# Mutating a minibinder against ribosomal protein uS9

The target is small ribosomal subunit protein uS9 from Alphaproteobacteria.

Target sequence: MAGDAPDADAAAIAQSPSAPLREQELDAQGRAYATGRRKDATARVWIKPGKGKITINGRDQEQYFARPTLRLIINQPFGITSREGQYDVIATVRGGGLSGQAGAVKHGISQALSKFEPELRSTVKAAGFLTRDSRVVERKKYGRAKARRSFQFSKR

Starting binder sequence: NEELEQFEKDFIEINGDSEEDKAVFRKAFEILKELGPDASDEEVAEALETIEGVSESMAIQQKYMAKVFRKMMKEAAAQ

Predicted starting complex, target first:
Amino acid sequence: MAGDAPDADAAAIAQSPSAPLREQELDAQGRAYATGRRKDATARVWIKPGKGKITINGRDQEQYFARPTLRLIINQPFGITSREGQYDVIATVRGGGLSGQAGAVKHGISQALSKFEPELRSTVKAAGFLTRDSRVVERKKYGRAKARRSFQFSKR
Amino acid sequence: NEELEQFEKDFIEINGDSEEDKAVFRKAFEILKELGPDASDEEVAEALETIEGVSESMAIQQKYMAKVFRKMMKEAAAQ
């Protein structure tokens, strides 16, 4: 224990630019897993390195989401991170309608991608793709502390 | 063009959490259609900045949406 240099002050600073923020979170098969949600729909999503094959409920995405625009929207996480065509996705969805299910898959892909490549998490989070649970409350939150002093009634 | 309209409908339905957010996205699509496929990136960015109520996350989503929608408009015009 030699140290005690104040906790990592210099080491933490020297480390930030080059180290990943988090460790990968993969299963024994090398896939990242997450659940996604949108309105009443839920999705269980696994991603792994691949060539862009997306399977939903055991069917190719073109069969499950027949409208191509839903498929463009599901790919938003890969678009904002510049990872198109680099992952295969397997998802199971249930509940809600097709639009909600597409949103849930998008949300699950976003979370799984941030587990597979932790460096991408900040990009995905800034787009708002990681927070859909209303109990976590993405609407209030970080701006609230600055406003506490004068607008404790935030109904306006 | 039916594909353009369908993309707009699906994007707003999937990404609009409230009527306020949906209105913001609808205005963005109106601006993109008004500017047309040949507008410069700077003209698009300036026009989208006129929209009120855009959160940081919506601005990021609009950037992706504008890229895709403008590509679709260019393809439709290029017959």
């Amino acid at each position: 224990m030699a140290g005690d240099a104040p906790d990592a002050d210099a080491a933490a600073i020297a480390q930030s630019p080059s180290a990943p923020l988090r460790e990968q979170e993969l299963d024994a098969q090398g896939r990242a897993y997450a659940t996604g949600r949108r309105k009443d729909a839920t999705a269980r999503v696994w991603i792994k390195p691949g060539k862009g094959k997306i399977t939903i409920n055991g069917r190719d995405q073109e069969q499950y989401f027949a409208r191509p625009t839903l498929r463009l929207i599901i790919n938003q996480p890969f678009g904002i991170t510049s990872r198109e065509g680099q992952y295969d996705v397997i998802a199971t969805v249930r509940g809600g309608g097709l639009s909600g299910q597409a949103g849930a898959v998008k949300h699950g892909i976003s979370q799984a991608l941030s587990k597979f490549e932790p460096e991408l998490r900040s990009t995905v989070k800034a787009a708002g793709f990681l927070t859909r649970d209303s109990r976590v409350v993405e609407r209030k939150k970080y701006g609230r502390a600055k406003a506490r002093r004068s607008f404790q009634f935030s109904k306006r | 063009n039916e594909e353009l309209e369908q993309f707009e409908k699906d994007f707003i339905e999937i990404n609009g959490d409230s009527e306020e957010d949906k209105a913001v996205f609808r205005k963005a699509f109106e601006i993109l259609k008004e500017l047309g496929p040949d507008a410069s990136d700077e003209e698009v960015a300036e026009a989208l900045e006129t929209i009120e109520g855009v959160s940081e996350s919506m601005a990021i989503q609009q950037k992706y949406m504008a890229k895709v929608f403008r590509k679709m408009m260019k393809e439709a015009a290029a017959q």

All structures and binding effects described here are computed predictions, not experimental measurements.

## 1. p.Asp10Val/p.Glu56Phe

In the binder's first helix, Asp10 forms a salt bridge with target Arg67, hydrogen-bonds to Thr69 and rests against Thr69 and Leu70. Glu56, in the fourth helix, only grazes target Ala126.

The mutant is predicted to destabilize the complex greatly and is discarded. No reliable pose emerges. Valine cannot replace the polar bonds of aspartate, a plausible cause, although the bulky Phe56 may contribute.

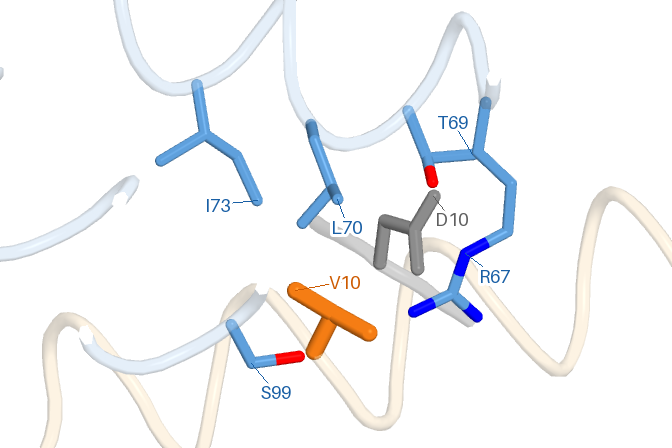
Binder p.Asp10Val near target Arg67, Thr69 and Leu70, with the old side chain gray, the new one orange and target residues blue. Each close-up shows one of several predicted models, with close polar atoms joined by dashes; only those that persist from model to model count as bonds in the text.

## 2. p.Gly16Ala/p.Asp21Gln

Binder Gly16, in a loop, makes a backbone hydrogen bond with target Arg38. Asp21, in the second helix, has no lasting target contact.

A large predicted stabilization makes this mutant the running best. Ala16 keeps the bond and Gln21 stays clear of the target, so the contacts do not explain the gain. Alanine may stiffen the loop, or removing a charge may help.

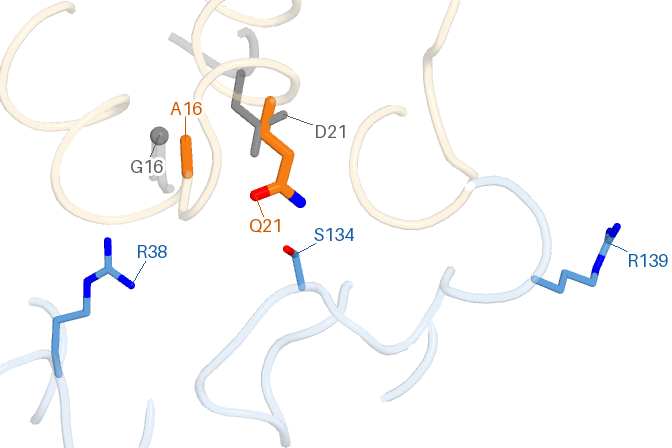
Binder p.Gly16Ala/p.Asp21Gln with target Arg38, Ser134 and Arg139.

## 3. p.Glu3Leu/p.Ser57Asn

Glu3, near the start of the binder's first helix, brushes target Thr69. Ser57, in the fourth helix, lies against target Ala127.

Together the mutations are predicted to stabilize the complex, and both are carried forward. Leu3 settles against Thr69, as does binder Asp10, while Asn57 reaches target Gly128 as well as Ala127. Leucine may suit the threonine's methyl group better than a charged side chain, but either mutation could be responsible.

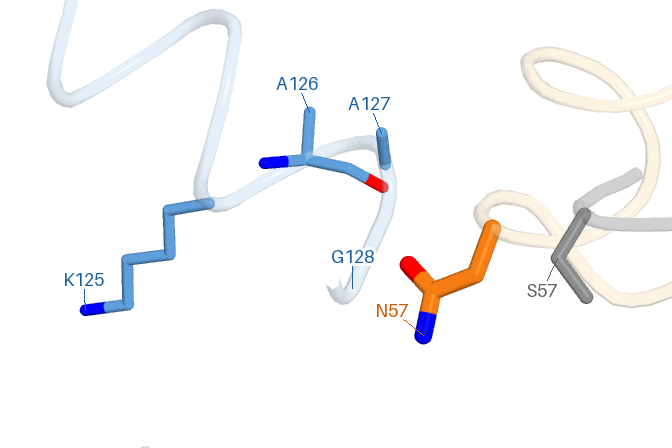
Binder p.Ser57Asn beside target Ala126, Ala127 and Gly128.

## 4. p.Ile14Ser/p.Tyr64Phe

Binder Ile14, in the first helix, touches target Ile73 and Ser99 and bonds through its backbone to Arg38. Tyr64, in the fourth, hydrogen-bonds to the backbone of target Leu72 and covers Gln76 and Gly79.

The complex is predicted to be much less stable, and neither mutation is kept. The pose shifts, leaving Ser14 with only Ile73 and Phe64 with only Gln76. Losing nonpolar bulk at one site and a hydroxyl at the other probably loosens the fit.

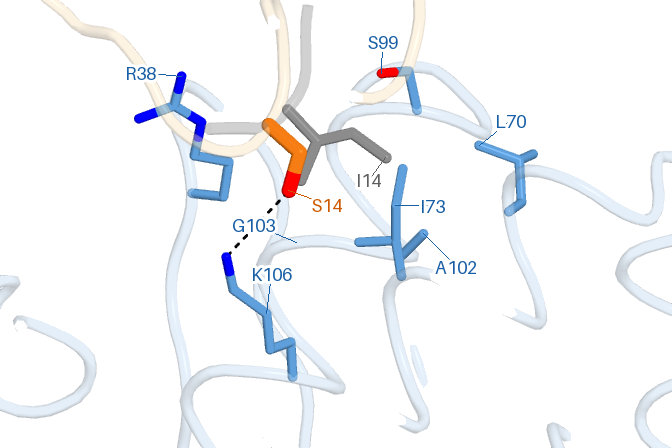
Binder p.Ile14Ser among target Arg38, Ile73 and Ser99.

## 5. p.Tyr64Trp

Binder Tyr64, bonded to the target's Leu72 backbone and lying on Gln76 and Gly79, now changes alone.

Tryptophan is predicted to stabilize the complex and joins the running best. The hydrogen bond disappears, but the larger ring spreads over target Leu72, Ile73, Gln76, Gly79 and Ile80. Having no side chain, Gly79 likely leaves room for it. This coverage appears to outweigh both the lost bond and the packing given up by binder Asp10, Phe11 and Val68.

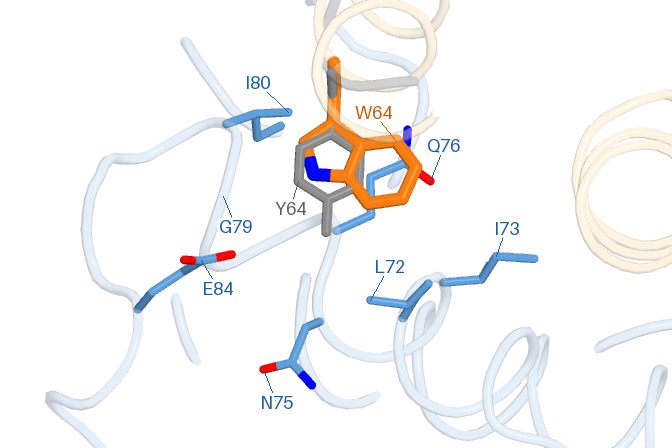
Binder p.Tyr64Trp against target Leu72, Ile73, Gln76, Gly79 and Ile80.

## 6. p.Asp17Ser/p.Gln61Ser

Binder loop residue Asp17 pairs with target Arg38 but sits near the like-charged Asp133. Gln61, in the fourth helix, hydrogen-bonds to the backbone of target Ala127 and touches Phe129.

Predicted stability is essentially unchanged, so the running best stands. Ser17 merely skims target Asp133 and Ser134, while Ser61 and binder Asn15 hydrogen-bond to target Gln76. These bonds and the relief of repulsion may offset the losses.

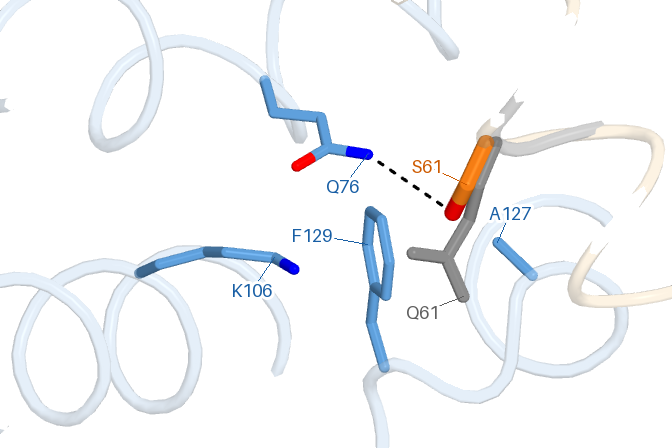
Binder p.Gln61Ser with target Gln76, Ala127 and Phe129.

## 7. p.Phe7Asn/p.Asp10Ser

Binder Phe7 covers target Thr69, Leu72 and Ile73. One helical turn along, Asp10 bonds with target Arg67 and Thr69 and touches Leu70.

This pair is predicted to destabilize the complex severely and is dropped. The binder cannot be placed reliably. Removing an aromatic ring and a neighbouring charge together probably undermines the first helix's hold.

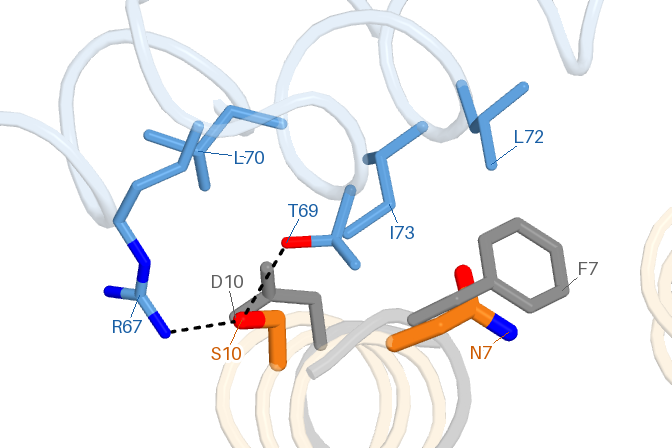
Binder p.Phe7Asn/p.Asp10Ser near target Arg67, Thr69, Leu72 and Ile73.

## 8. p.Asp10Thr/p.Ala16Trp

Binder Asp10 bridges to target Arg67 and contacts Thr69 and Leu70, while the Ala16 backbone bonds to target Arg38.

Destabilization is predicted, and the running best is retained. Thr10 preserves the hydrogen bond to Thr69 but cannot form the salt bridge. Trp16 leans on target Ser134 and loses Arg38, and binder Glu13 loses its salt bridge with target Lys39. New packing apparently fails to repay these polar losses.

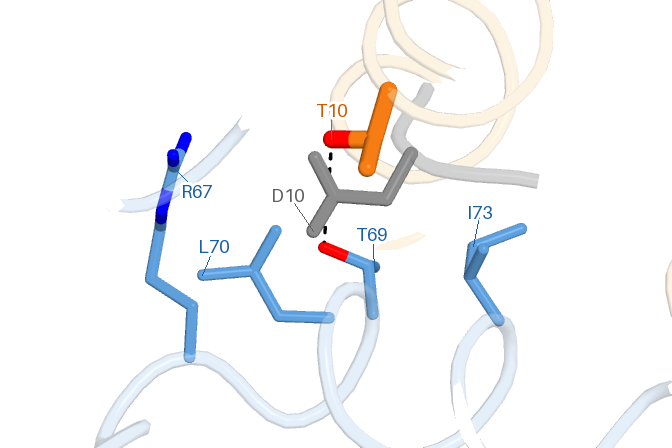
Binder p.Asp10Thr beside target Arg67, Thr69 and Leu70.

## 9. p.Phe11Gly/p.Gln61Glu

Phe11, in the binder's first helix, lightly touches target Ile73 and Gln76. Gln61 contacts the target's Ala127 backbone and Phe129.

The mutant is rejected, with a large predicted destabilization. Glu61 trades its backbone partner for a salt bridge with target Lys106, Gly11 barely reaches Ile73, and binder Trp64 loses target Leu72. Glycine may weaken the helix and remove internal support, though burying a charge at 61 could also be costly.

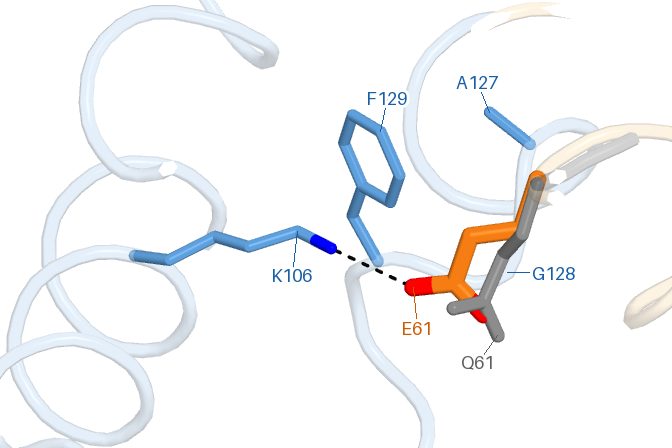
Binder p.Gln61Glu near target Lys106, Ala127 and Phe129, with the old binder laid onto the new pose.

## 10. p.Ile14Tyr/p.Ala16Gln

Binder Ile14 and Ala16 both make backbone bonds to target Arg38, and Ile14 also contacts Ile73 and Ser99.

These mutations are predicted to destabilize the complex strongly and are not adopted. Tyr14 keeps Arg38 and Ser99 but loses Ile73, Gln16 makes no stable contact, and the salt bridge from binder Glu13 to target Lys39 breaks. Larger side chains may fit this end of the helix and its loop poorly.

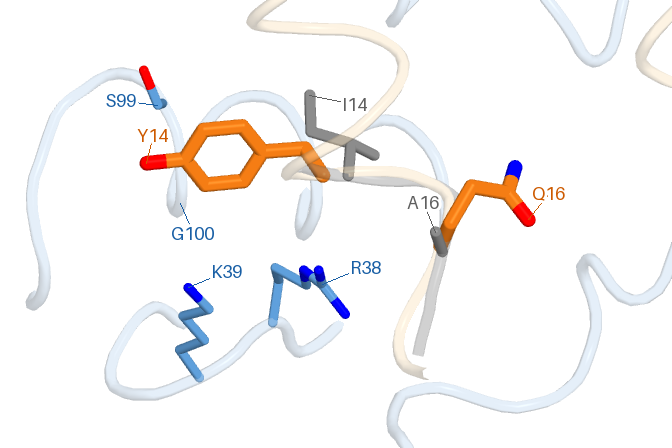
Binder p.Ile14Tyr/p.Ala16Gln near target Arg38, Lys39 and Ser99, with the old binder superimposed on the new pose.

## 11. p.Phe7Gln

The ring of binder Phe7 lies across target Thr69, Leu72 and Ile73.

Glutamine is predicted to destabilize the complex, so phenylalanine stays. Gln7 retains only Thr69, and binder Trp64 loses target Ile73 and Gly79. A polar amide seems a poor cover for this hydrophobic patch, and Phe7 may also help seat the fourth helix.

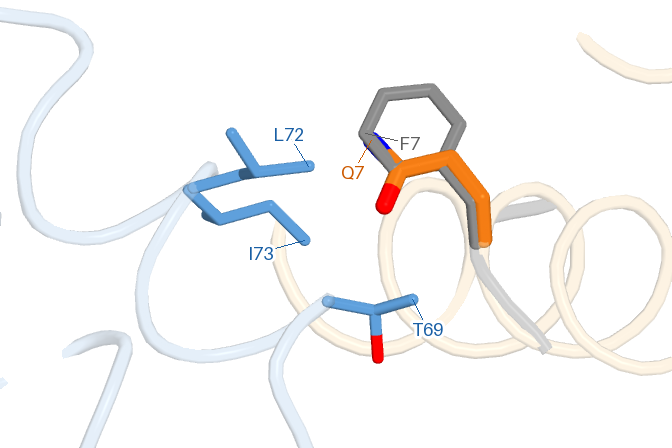
Binder p.Phe7Gln by target Thr69, Leu72 and Ile73, with the old binder overlaid on the new pose.

## 12. p.Asn57Ser

Binder Asn57, which touches target Ala127 and Gly128, reverts to its starting identity.

The predicted effect on stability is neutral, and Asn57 remains. Ser57 contacts only Ala127, so reaching Gly128 seems to matter little. By inference, Leu3 is the likelier source of the gain in mutant 3.

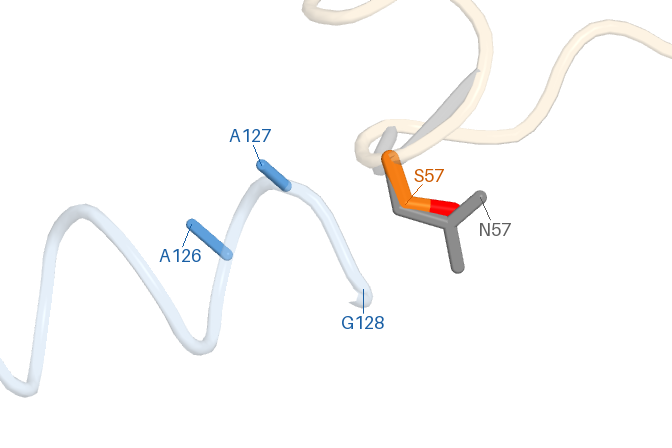
Binder p.Asn57Ser beside target Ala127 and Gly128.

## 13. p.Phe7Ala/p.Ala16Leu

Binder Phe7 spans target Thr69, Leu72 and Ile73, and Ala16 holds target Arg38 through its backbone.

A large destabilization is predicted, and the mutant is set aside. Ala7 reaches only Thr69, Leu16 scarcely touches Arg38, and binder Glu13 again parts from target Lys39. Uncovering the hydrophobic patch and crowding the loop probably both contribute.

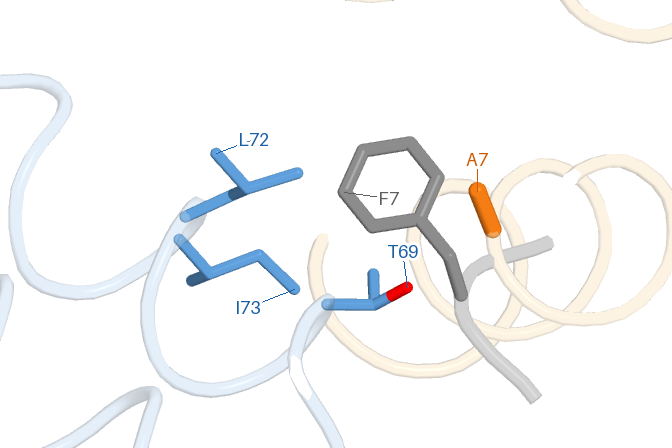
Binder p.Phe7Ala with target Thr69, Leu72 and Ile73.

## 14. p.Glu56Ala

Binder Glu56 makes only glancing contact with target Ala126.

Alanine leaves predicted stability about the same, and the running best is unchanged. Ala56 is equally peripheral, suggesting that the charge is dispensable. This does not establish whether the phenylalanine of mutant 1 would fit.

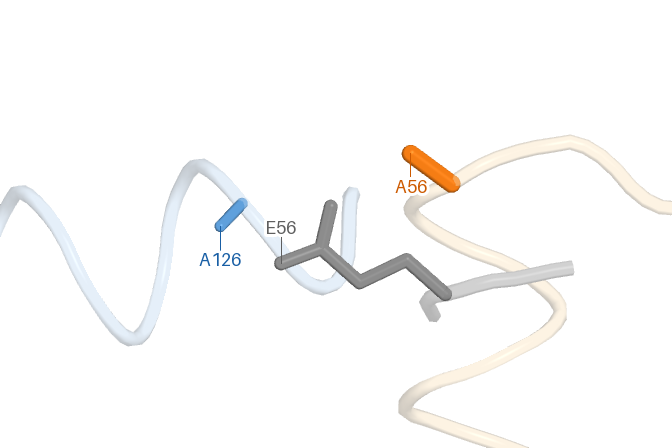
Binder p.Glu56Ala next to target Ala126.

## 15. p.Ala16Gly/p.Trp64Tyr

Both binder positions revert: Ala16, bonded to target Arg38, and Trp64, spread over the target helix between Leu72 and Ile80.

The double reversion is predicted to destabilize the complex greatly and is not kept. Gly16 retains its bond, while Tyr64 regains the Leu72 backbone bond but loses Ile73 and Ile80. The loss is larger than the gain from tryptophan in mutant 5, hinting that alanine also helps, perhaps by restraining the loop.

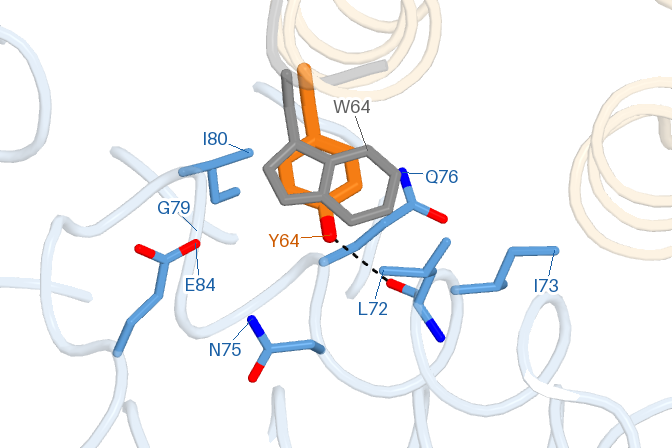
Binder p.Trp64Tyr against target Leu72, Ile73, Gln76, Gly79 and Ile80.

## 16. p.Asp17Ser/p.Ile60Gly

Binder Asp17 pairs with target Arg38 near Asp133. Ile60, in the fourth helix, rests on target Ala126 and Ala127.

The complex is predicted to be far less stable, so the running best stands. Ser17 hydrogen-bonds to Arg38, Gly60 hardly touches the alanines, and binder Asn57 and Gln61 both lose Ala127. Since Ser17 was tolerated in mutant 6, glycine is the likelier cause, removing packing and helical rigidity together.

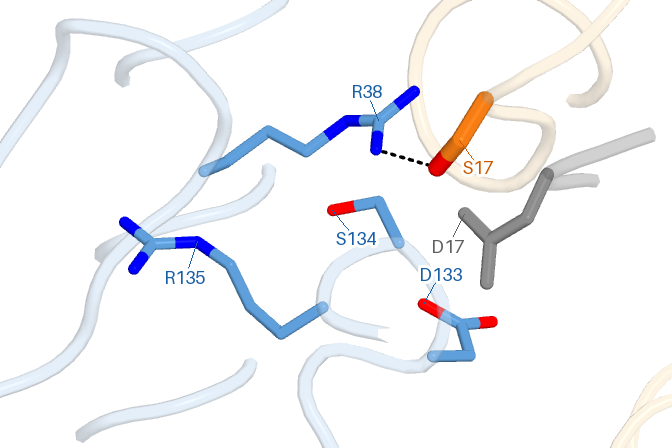
Binder p.Asp17Ser near target Arg38, Asp133 and Ser134.

## What uS9 asks of a binder

The overall best is mutant 5, which carries p.Glu3Leu/p.Gly16Ala/p.Asp21Gln/p.Ser57Asn/p.Tyr64Trp. It is predicted to form a much more stable complex than the starting design, with a confidently modelled interface.

Final binder sequence: NELLEQFEKDFIEINADSEEQKAVFRKAFEILKELGPDASDEEVAEALETIEGVSENMAIQQKWMAKVFRKMMKEAAAQ

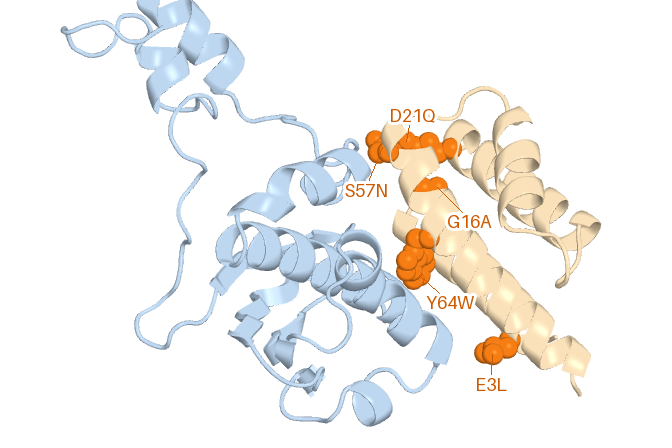
The final complex, with the target pale blue, the binder pale orange and side chains that differ from the start as orange spheres.

The predictions favor large aromatic side chains over the target's Leu72–Ile80 surface, with phenylalanine at binder position 7 and tryptophan at 64 best supported. They also appear to favor flanking aliphatic residues: Leu3 on target Thr69, Ile14 on Ile73 and Ser99, and Ile60 on Ala126 and Ala127.

Paired mutations suggest keeping an acid at binder position 10 for target Arg67, and a small alanine at 16, whose backbone meets target Arg38. Binder Glu13 adds a salt bridge to target Lys39, which is lost in every mutant with a larger residue at 16. Positions 56 and 57, and probably 17, tolerate small substitutes.

The predictions disfavor small or polar residues at binder position 7 and, on the evidence of double mutants, an uncharged residue at 10, serine or tyrosine at 14, bulk at 16, and glycine at helical positions 11 and 60.